User: The target is RaiA, a ribosome-associated translation inhibitor from Candidatus Saccharibacteria.

Its sequence: MIEKIDISGSNYKVEESFQKYATKRIGKLDRYLPRGNKKDVVAKIVVTEVNRSHGNKYEISVAMEIPGGKVIAAKDECSNVFAGIDILEAKLTGQIRRYKIESNPHLRKNPFMRLFHRDK

The starting minibinder, 63 residues long: GPGDLTPEEAQIIAEGAANLRAMKSPEGIAEIKDFIRHFAPEHVRPVVKRVTNEVLDEIAAEQ

Structure prediction before any mutation:
Amino acid sequence: MIEKIDISGSNYKVEESFQKYATKRIGKLDRYLPRGNKKDVVAKIVVTEVNRSHGNKYEISVAMEIPGGKVIAAKDECSNVFAGIDILEAKLTGQIRRYKIESNPHLRKNPFMRLFHRDK
Amino acid sequence: GPGDLTPEEAQIIAEGAANLRAMKSPEGIAEIKDFIRHFAPEHVRPVVKRVTNEVLDEIAAEQ
């Protein structure tokens, strides 16, 4: 579980139910990282209320700082912040997968990677 | 059938196993196993895990 998670709102009140949900869903993403990297992962989640007159009222951004200075980030515009977190978990998972392939020659060179041809 | 691999998937798995045998790196194979555990589609995960372990056993027997 990522221990250093900062959740804040810009023109948005972060409710306890959202804070618990986001911490649970985003906080598990360190499971994809090497054991030595898990201790120093920092995640920042910002929810911004952007436009109330249109369908998507919120923008959620998540940035994960991984040891070595790599930042993995995604954002999503949504009308439901819980659904937005679900989408961001999927986006970040795909980015972590791509990062691992690109940064590891053993992964990048192995034909098994052709089994993971989903673009996300 | 219970082993619902397409011919294309079976070929990819055979090529992947050949790559592991040529690499002969337990560290590299362990990295691939960890990646498969987290990201592989469910229907291929058991087969890829089994093949990877077979290669590790072959390498160990050669040492």
């Amino acid at each position: 579980m990522i221990e250093k998670i900062d959740i804040s709102g810009s023109n948005y009140k972060v409710e306890e139910s959202f804070q618990k949900y986001a911490t649970k869903r985003i906080g598990k993403l360190d499971r994809y990282l090497p054991r030595g990297n898990k201790k120093d992962v920092v995640a920042k989640i910002v929810v911004t209320e952007v436009n109330r007159s249109h369908g998507n009222k919120y923008e959620i951004s998540v940035a994960m700082e991984i040891p070595g200075g790599k930042v993995i980030a995604a954002k999503d515009e949504c009308s439901n912040v819980f659904a937005g977190i679900d989408i961001l978990e999927a986006k970040l998972t795909g980015q972590i997968r791509r990062y691992k392939i690109e940064s590891n020659p053993h992964l990048r060179k192995n034909p098994f990677m052709r089994l993971f041809h989903r673009d996300k | 059938g219970p082993g619902d691999l397409t011919p294309e998937e079976a070929q990819i798995i055979a090529e992947g196993a050949a790559n592991l045998r040529a690499m002969k790196s337990p560290e590299g194979i362990a990295e691939i196993k960890d990646f498969i555990r987290h990201f592989a589609p469910e229907h291929v995960r058991p087969v890829v895990k089994r093949v990877t372990n077979e290669v590790l056993d072959e390498i160990a027997a050669e040492q």

Where does the binder sit?

Model: It covers a largely helical site. Binder helix 1 lies along target N110 to L115, helix 2 reaches target Y32 and residues from T93 to F116, and helix 3 touches target F112. These structures and all the binding outcomes are computed, with no measurements behind them.

User: Call the best design so far the parent. Does A30->Q make this binder stickier to the target?

Model: No, it is predicted to be about equally sticky, so the parent stays. Neither side chain at this helix 2 position holds a lasting target contact. Elsewhere, binder I36 and F39 gain target F116 while binder N19 lets go of target N110, among shifts with no apparent net effect.

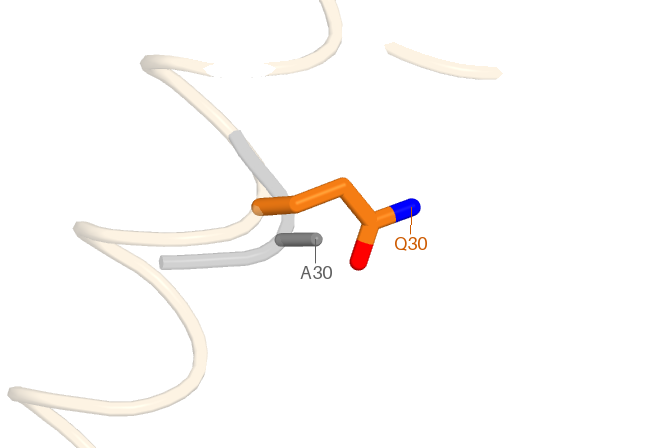
A30->Q has no target residue near enough to draw; close-ups show the old side chain gray, the new one orange and target residues blue. The close-ups each come from a single predicted structure, whose polar contacts are dashed; only those that persist from model to model count as bonds in the text.

User: Would you expect I12->V to destabilise the complex?

Model: No, its predicted stability stays about the same. Valine is a carbon shorter, yet rests against target R114 and L115 from helix 1 just as isoleucine does. The extra carbon seems dispensable, though the parent keeps I12.

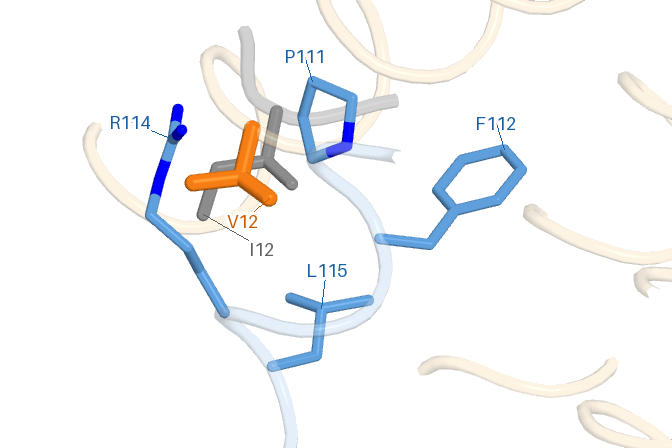
I12->V with target P111, F112, R114 and L115.

User: Verdict on L20->D?

Model: Strongly detrimental, by prediction. Binder L20 in helix 1 leans on target F112, and the mutant cannot be placed reliably on the target. A likely reason is the cost of stripping water from a carboxylate beside an aromatic ring.

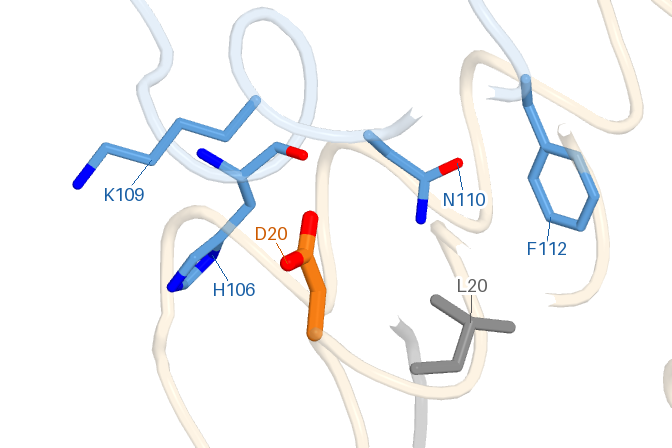
L20->D laid onto the parent's pose, with target H106, K109, N110 and F112.

User: Rate N19->H: helps, hurts, or neutral?

Model: It helps predicted binding, and this mutant becomes the parent. In helix 1, binder N19 hydrogen-bonds to target N110 and lies against N110 and P111. Histidine preserves all of that and also reaches target K109. Its ring plausibly offers more packing surface while still supplying a hydrogen-bonding nitrogen.

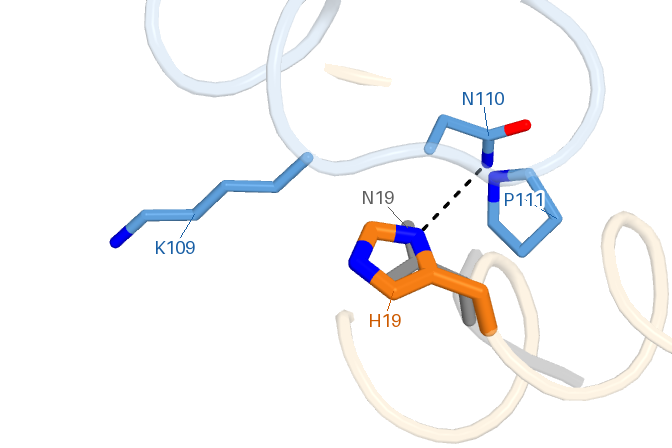
N19->H with target K109, N110 and P111.

User: Does L20->A push the affinity up or down?

Model: Neither direction, the predictions suggest, so L20 stays. Alanine gives up the contact with target F112 and only grazes target N110. Binder I36 also loses F112, but binder I13 picks it up. Since a small nonpolar residue is tolerated here, aspartate's problem is probably its charge more than the missing bulk.

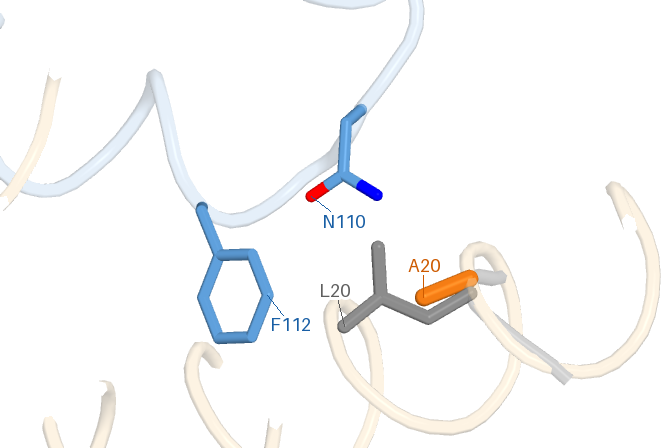
L20->A with target N110 and F112.

User: Describe how the G28->D mutant binds compared with the parent.

Model: It is predicted to bind more tightly and becomes the parent. Glycine in helix 2 hardly reaches target H106, whereas aspartate settles against it. Binder E31 loses its hydrogen bonds to target N104 and H106, while binder F39 and P41 gain target F116 and L115 respectively. The benefit may come from the new polar contact, the wider rearrangement, or replacing a flexible glycine in a helix.

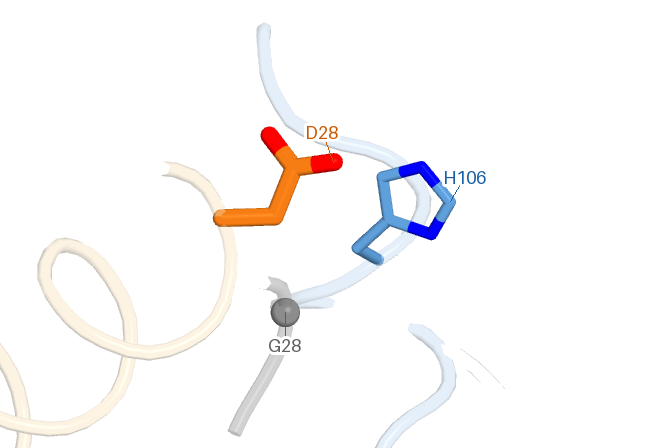
G28->D with target H106.

User: Does E31->V make the binder stickier?

Model: No, less sticky in the prediction. In this parent, binder E31 on helix 2 lies against target P34 and hydrogen-bonds to the backbone of target R35. Valine's side chain cannot make that bond and meets target L107 instead, while binder F35 loses target K100 and L107. A new salt bridge from binder D34 to target R97 apparently fails to compensate.

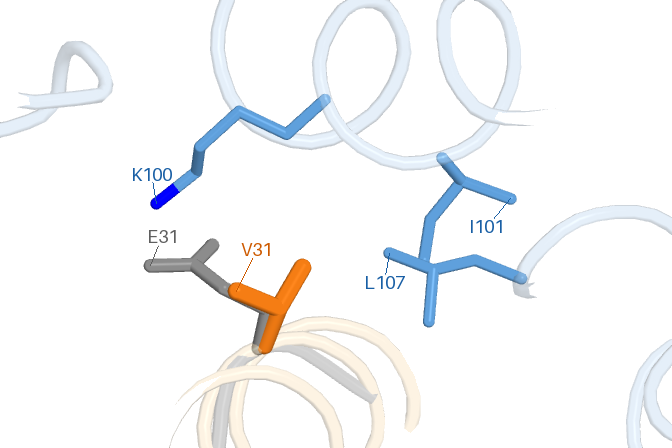
E31->V with target K100, I101 and L107, the parent laid onto the new pose.

User: Would you expect A30->Q to destabilise the complex on the current parent?

Model: No, the complex is predicted to be stabilised, and Q30 joins H19 and D28 in the parent. Alanine now just brushes target R35, and the longer glutamine lies against it. The same substitution is neutral in the starting design, so its value probably depends on R35 having come within reach.

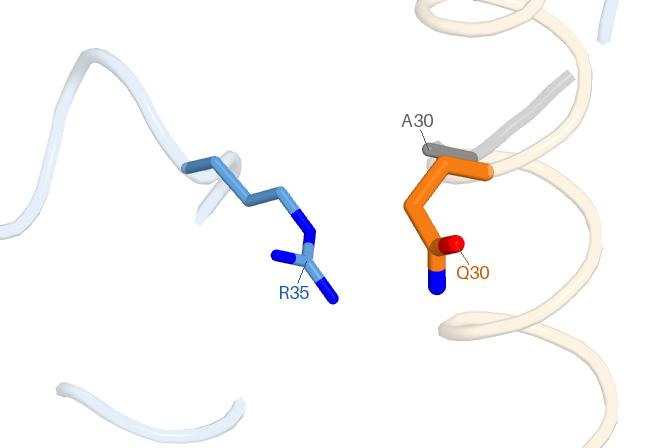
A30->Q with target R35.

User: Verdict on D34->A?

Model: Highly detrimental to predicted binding. Binder D34 on helix 2, paired with target K100 at the start, forms a salt bridge with target R35 in this parent. Alanine holds no stable contact, and binder Q30 and E31 also lose their grip on the target's P34 and R35 segment. The charge pair seems to anchor that whole polar cluster.

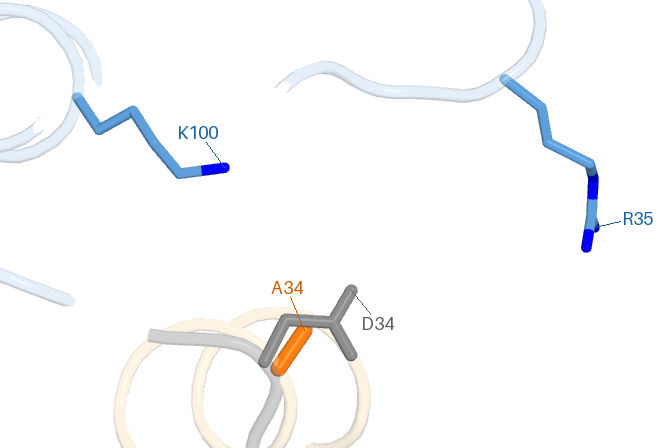
D34->A with target R35 and K100.

User: Rate V44->M: helps, hurts, or neutral?

Model: It hurts, as modelled. Both side chains touch target L115 from helix 3, but with methionine, binder E9 loses L115 and binder P41 loses target F116. The longer chain may nudge its neighbours away without finding a new partner itself.

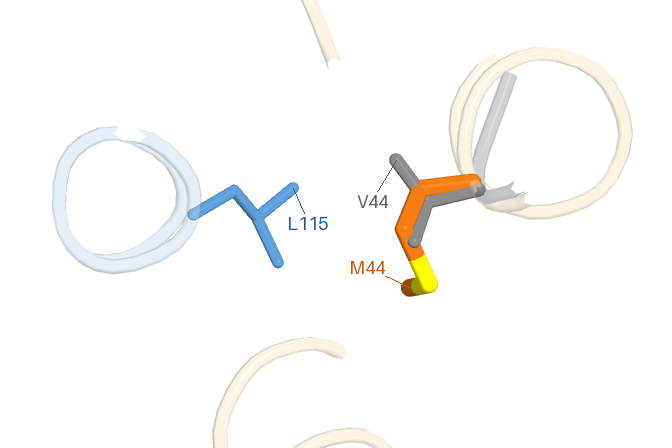
V44->M with target L115.

User: In your opinion, does E31->R move the affinity up or down?

Model: Down, and the predicted drop is large. The arginine only skims target N104, giving up glutamate's hold on target P34 and R35. Binder Q30 and D34 lose R35 too. A positive charge beside that target arginine plausibly repels it and breaks up the cluster.

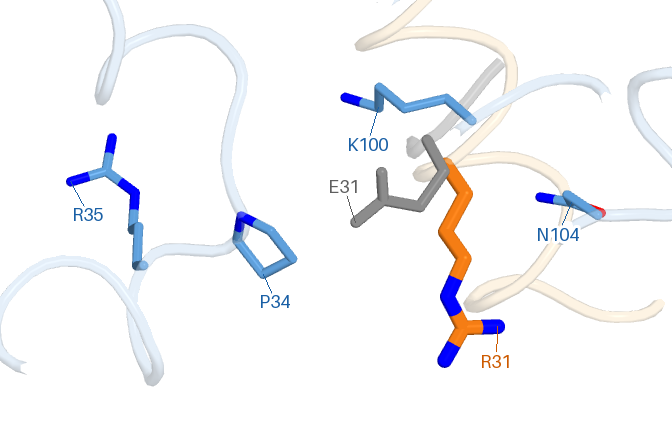
E31->R with target P34, R35, K100 and N104.

User: How does the E31->L mutant bind compared with the parent?

Model: Far more weakly, by prediction. No trustworthy bound arrangement emerges, so there are no new contacts to interpret. Leucine is uncharged, which suggests that repulsion is not the only hazard at this position: losing glutamate's hydrogen bond to the target R35 backbone, or its negative charge, may be enough.

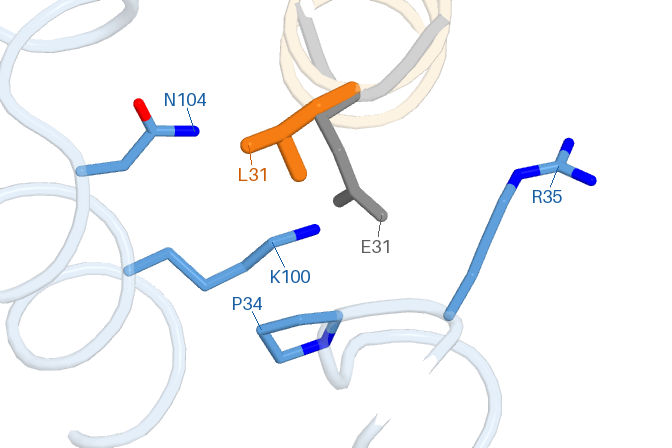
E31->L laid onto the parent's pose, with target P34, R35, K100 and N104.

User: Is the binder stickier with F35->H?

Model: No, it is expected to be less sticky. Binder F35 on helix 2 nestles among target R97, K100, I101, L107, M113 and F116. Histidine retains all but K100. Its smaller, more polar ring is probably a poorer match for this largely hydrophobic pocket.

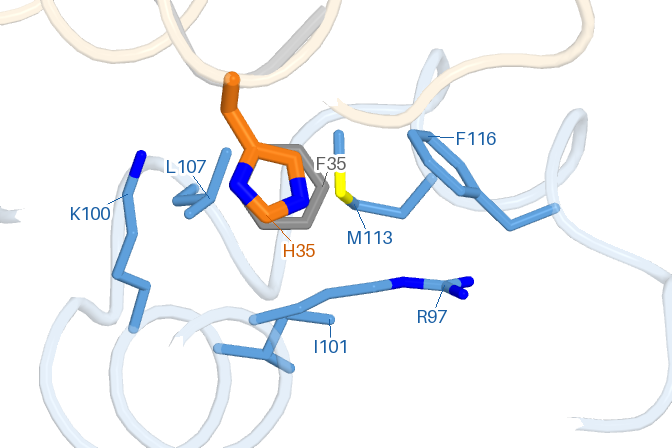
F35->H with target R97, K100, I101, L107, M113 and F116.

User: Would you expect H38->I to destabilise the complex?

Model: Yes, severely, according to the prediction. Isoleucine touches target Y32 from helix 2 as histidine does, but neighbouring binder F39 loses Y32. Farther off, binder E9 gains a salt bridge to target R118. A flat ring may fit the tyrosine better than a branched chain, though the contacts hardly explain so large a loss.

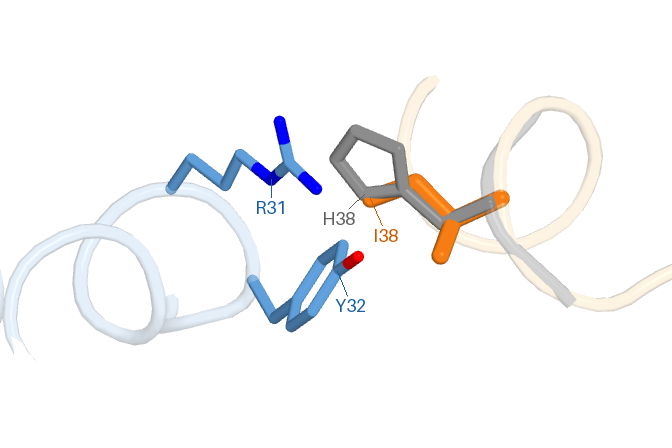
H38->I with target R31 and Y32.

User: Verdict on E31->I?

Model: Very detrimental, as computed. Isoleucine leaves target P34 and R35 for target I101 and L107. Binder D34 pairs with target R97, as in the valine mutant, while binder D28, Q30 and I32 lose target H106, R35 and F112 respectively. The hydrophobic side chain seems to draw helix 2 into a less favorable position.

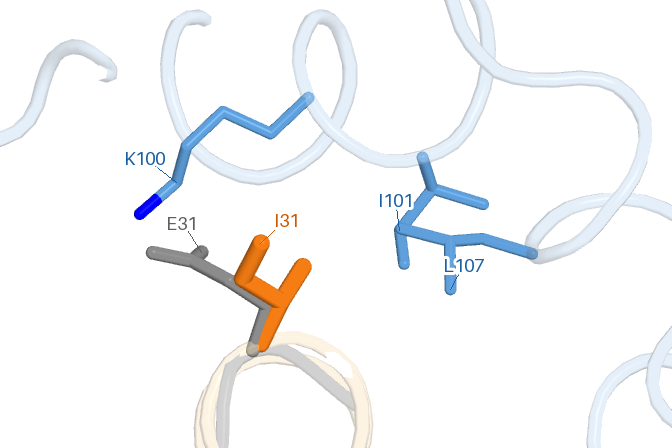
E31->I with target K100, I101 and L107, the parent laid onto the new pose.

User: Rate I12->W: helps, hurts, or neutral?

Model: Neutral in the prediction, so I12 remains. Tryptophan lies against the same target R114 and L115, and binder I32 trades target N110 for H106. With valine also tolerated, this position appears to have room for nonpolar side chains of very different sizes.

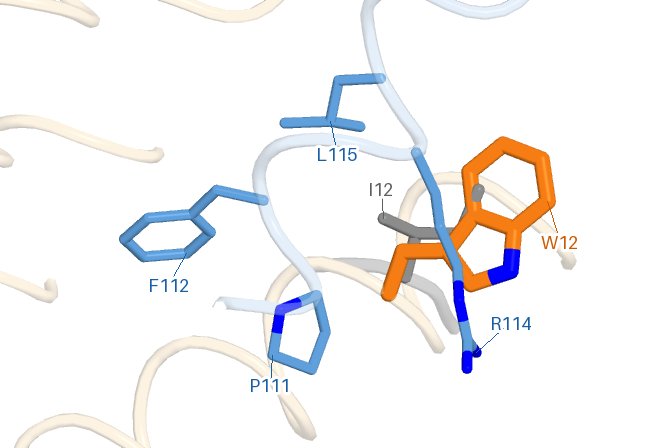
I12->W with target P111, F112, R114 and L115.

User: Which way does G16->Q push the affinity?

Model: Sharply down, by prediction. Binder G16 in helix 1 lightly touches target N110, P111 and F112. Glutamine adds hydrogen bonds to N110 and the F112 backbone, yet binder L20, I32 and I36 lose target F112, N110 and F116 respectively. Glycine probably leaves room for a close approach, and a long side chain wedges the surfaces apart despite its own bonds.

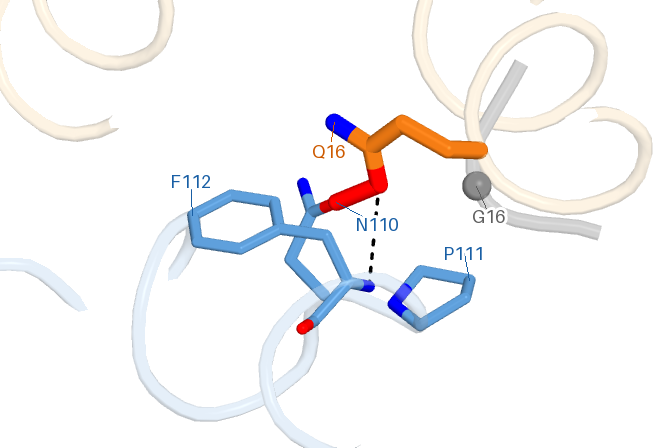
G16->Q with target N110, P111 and F112.

User: Describe how the F35->R mutant binds relative to the parent.

Model: It is predicted to bind much more weakly, with no dependable placement on the target. The substitution removes the ring from the pocket lined by target I101, L107, M113 and F116, and would put a positive charge near target R97 and K100. Together with the histidine result, this points to a need for nonpolar bulk.

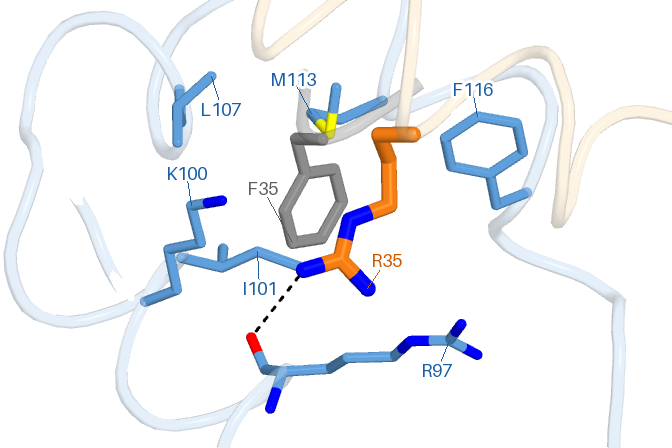
F35->R with target R97, K100, I101, L107, M113 and F116.

User: Which design is best overall?

Model: The one carrying N19->H + G28->D + A30->Q. It is predicted to bind far better than the start, and its interface is modelled with confidence.

Its sequence: GPGDLTPEEAQIIAEGAAHLRAMKSPEDIQEIKDFIRHFAPEHVRPVVKRVTNEVLDEIAAEQ

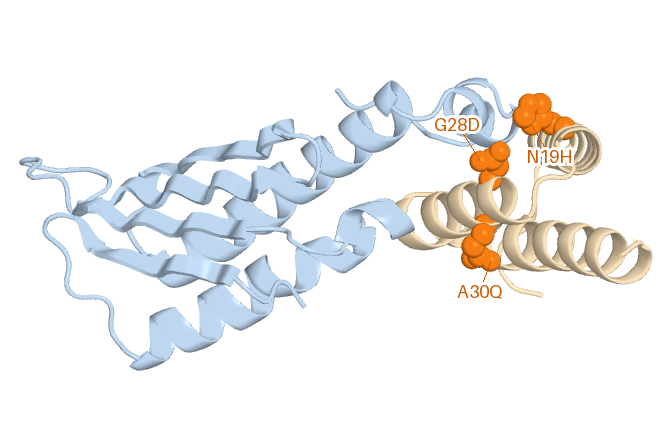
The whole final complex, target pale blue and binder pale orange, with the side chains from N19->H + G28->D + A30->Q as orange spheres.

User: What does this target want from a binder?

Model: The predictions favor a hydrophobic centre with a polar cluster beside it. At the centre, binder F35 fills the pocket around target I101, L107, M113 and F116, while binder I32, I36 and F39, none of them varied, cover target F112 and F116. In the cluster, acidic binder E31 and D34 hold target R35, and binder Q30 helps once that arginine is within reach. They also favor binder H19 against target N110 and P111, D28 against target H106, H38 against target Y32, and tiny G16 where the chains come close.

Binder position 12 accepts smaller or larger nonpolar residues, and position 20 accepts alanine. The predictions argue against aspartate at 20, polar or charged residues at 35, hydrophobic or positive residues at 31, removing the acid at 34, isoleucine at 38, and longer side chains at 16 or 44.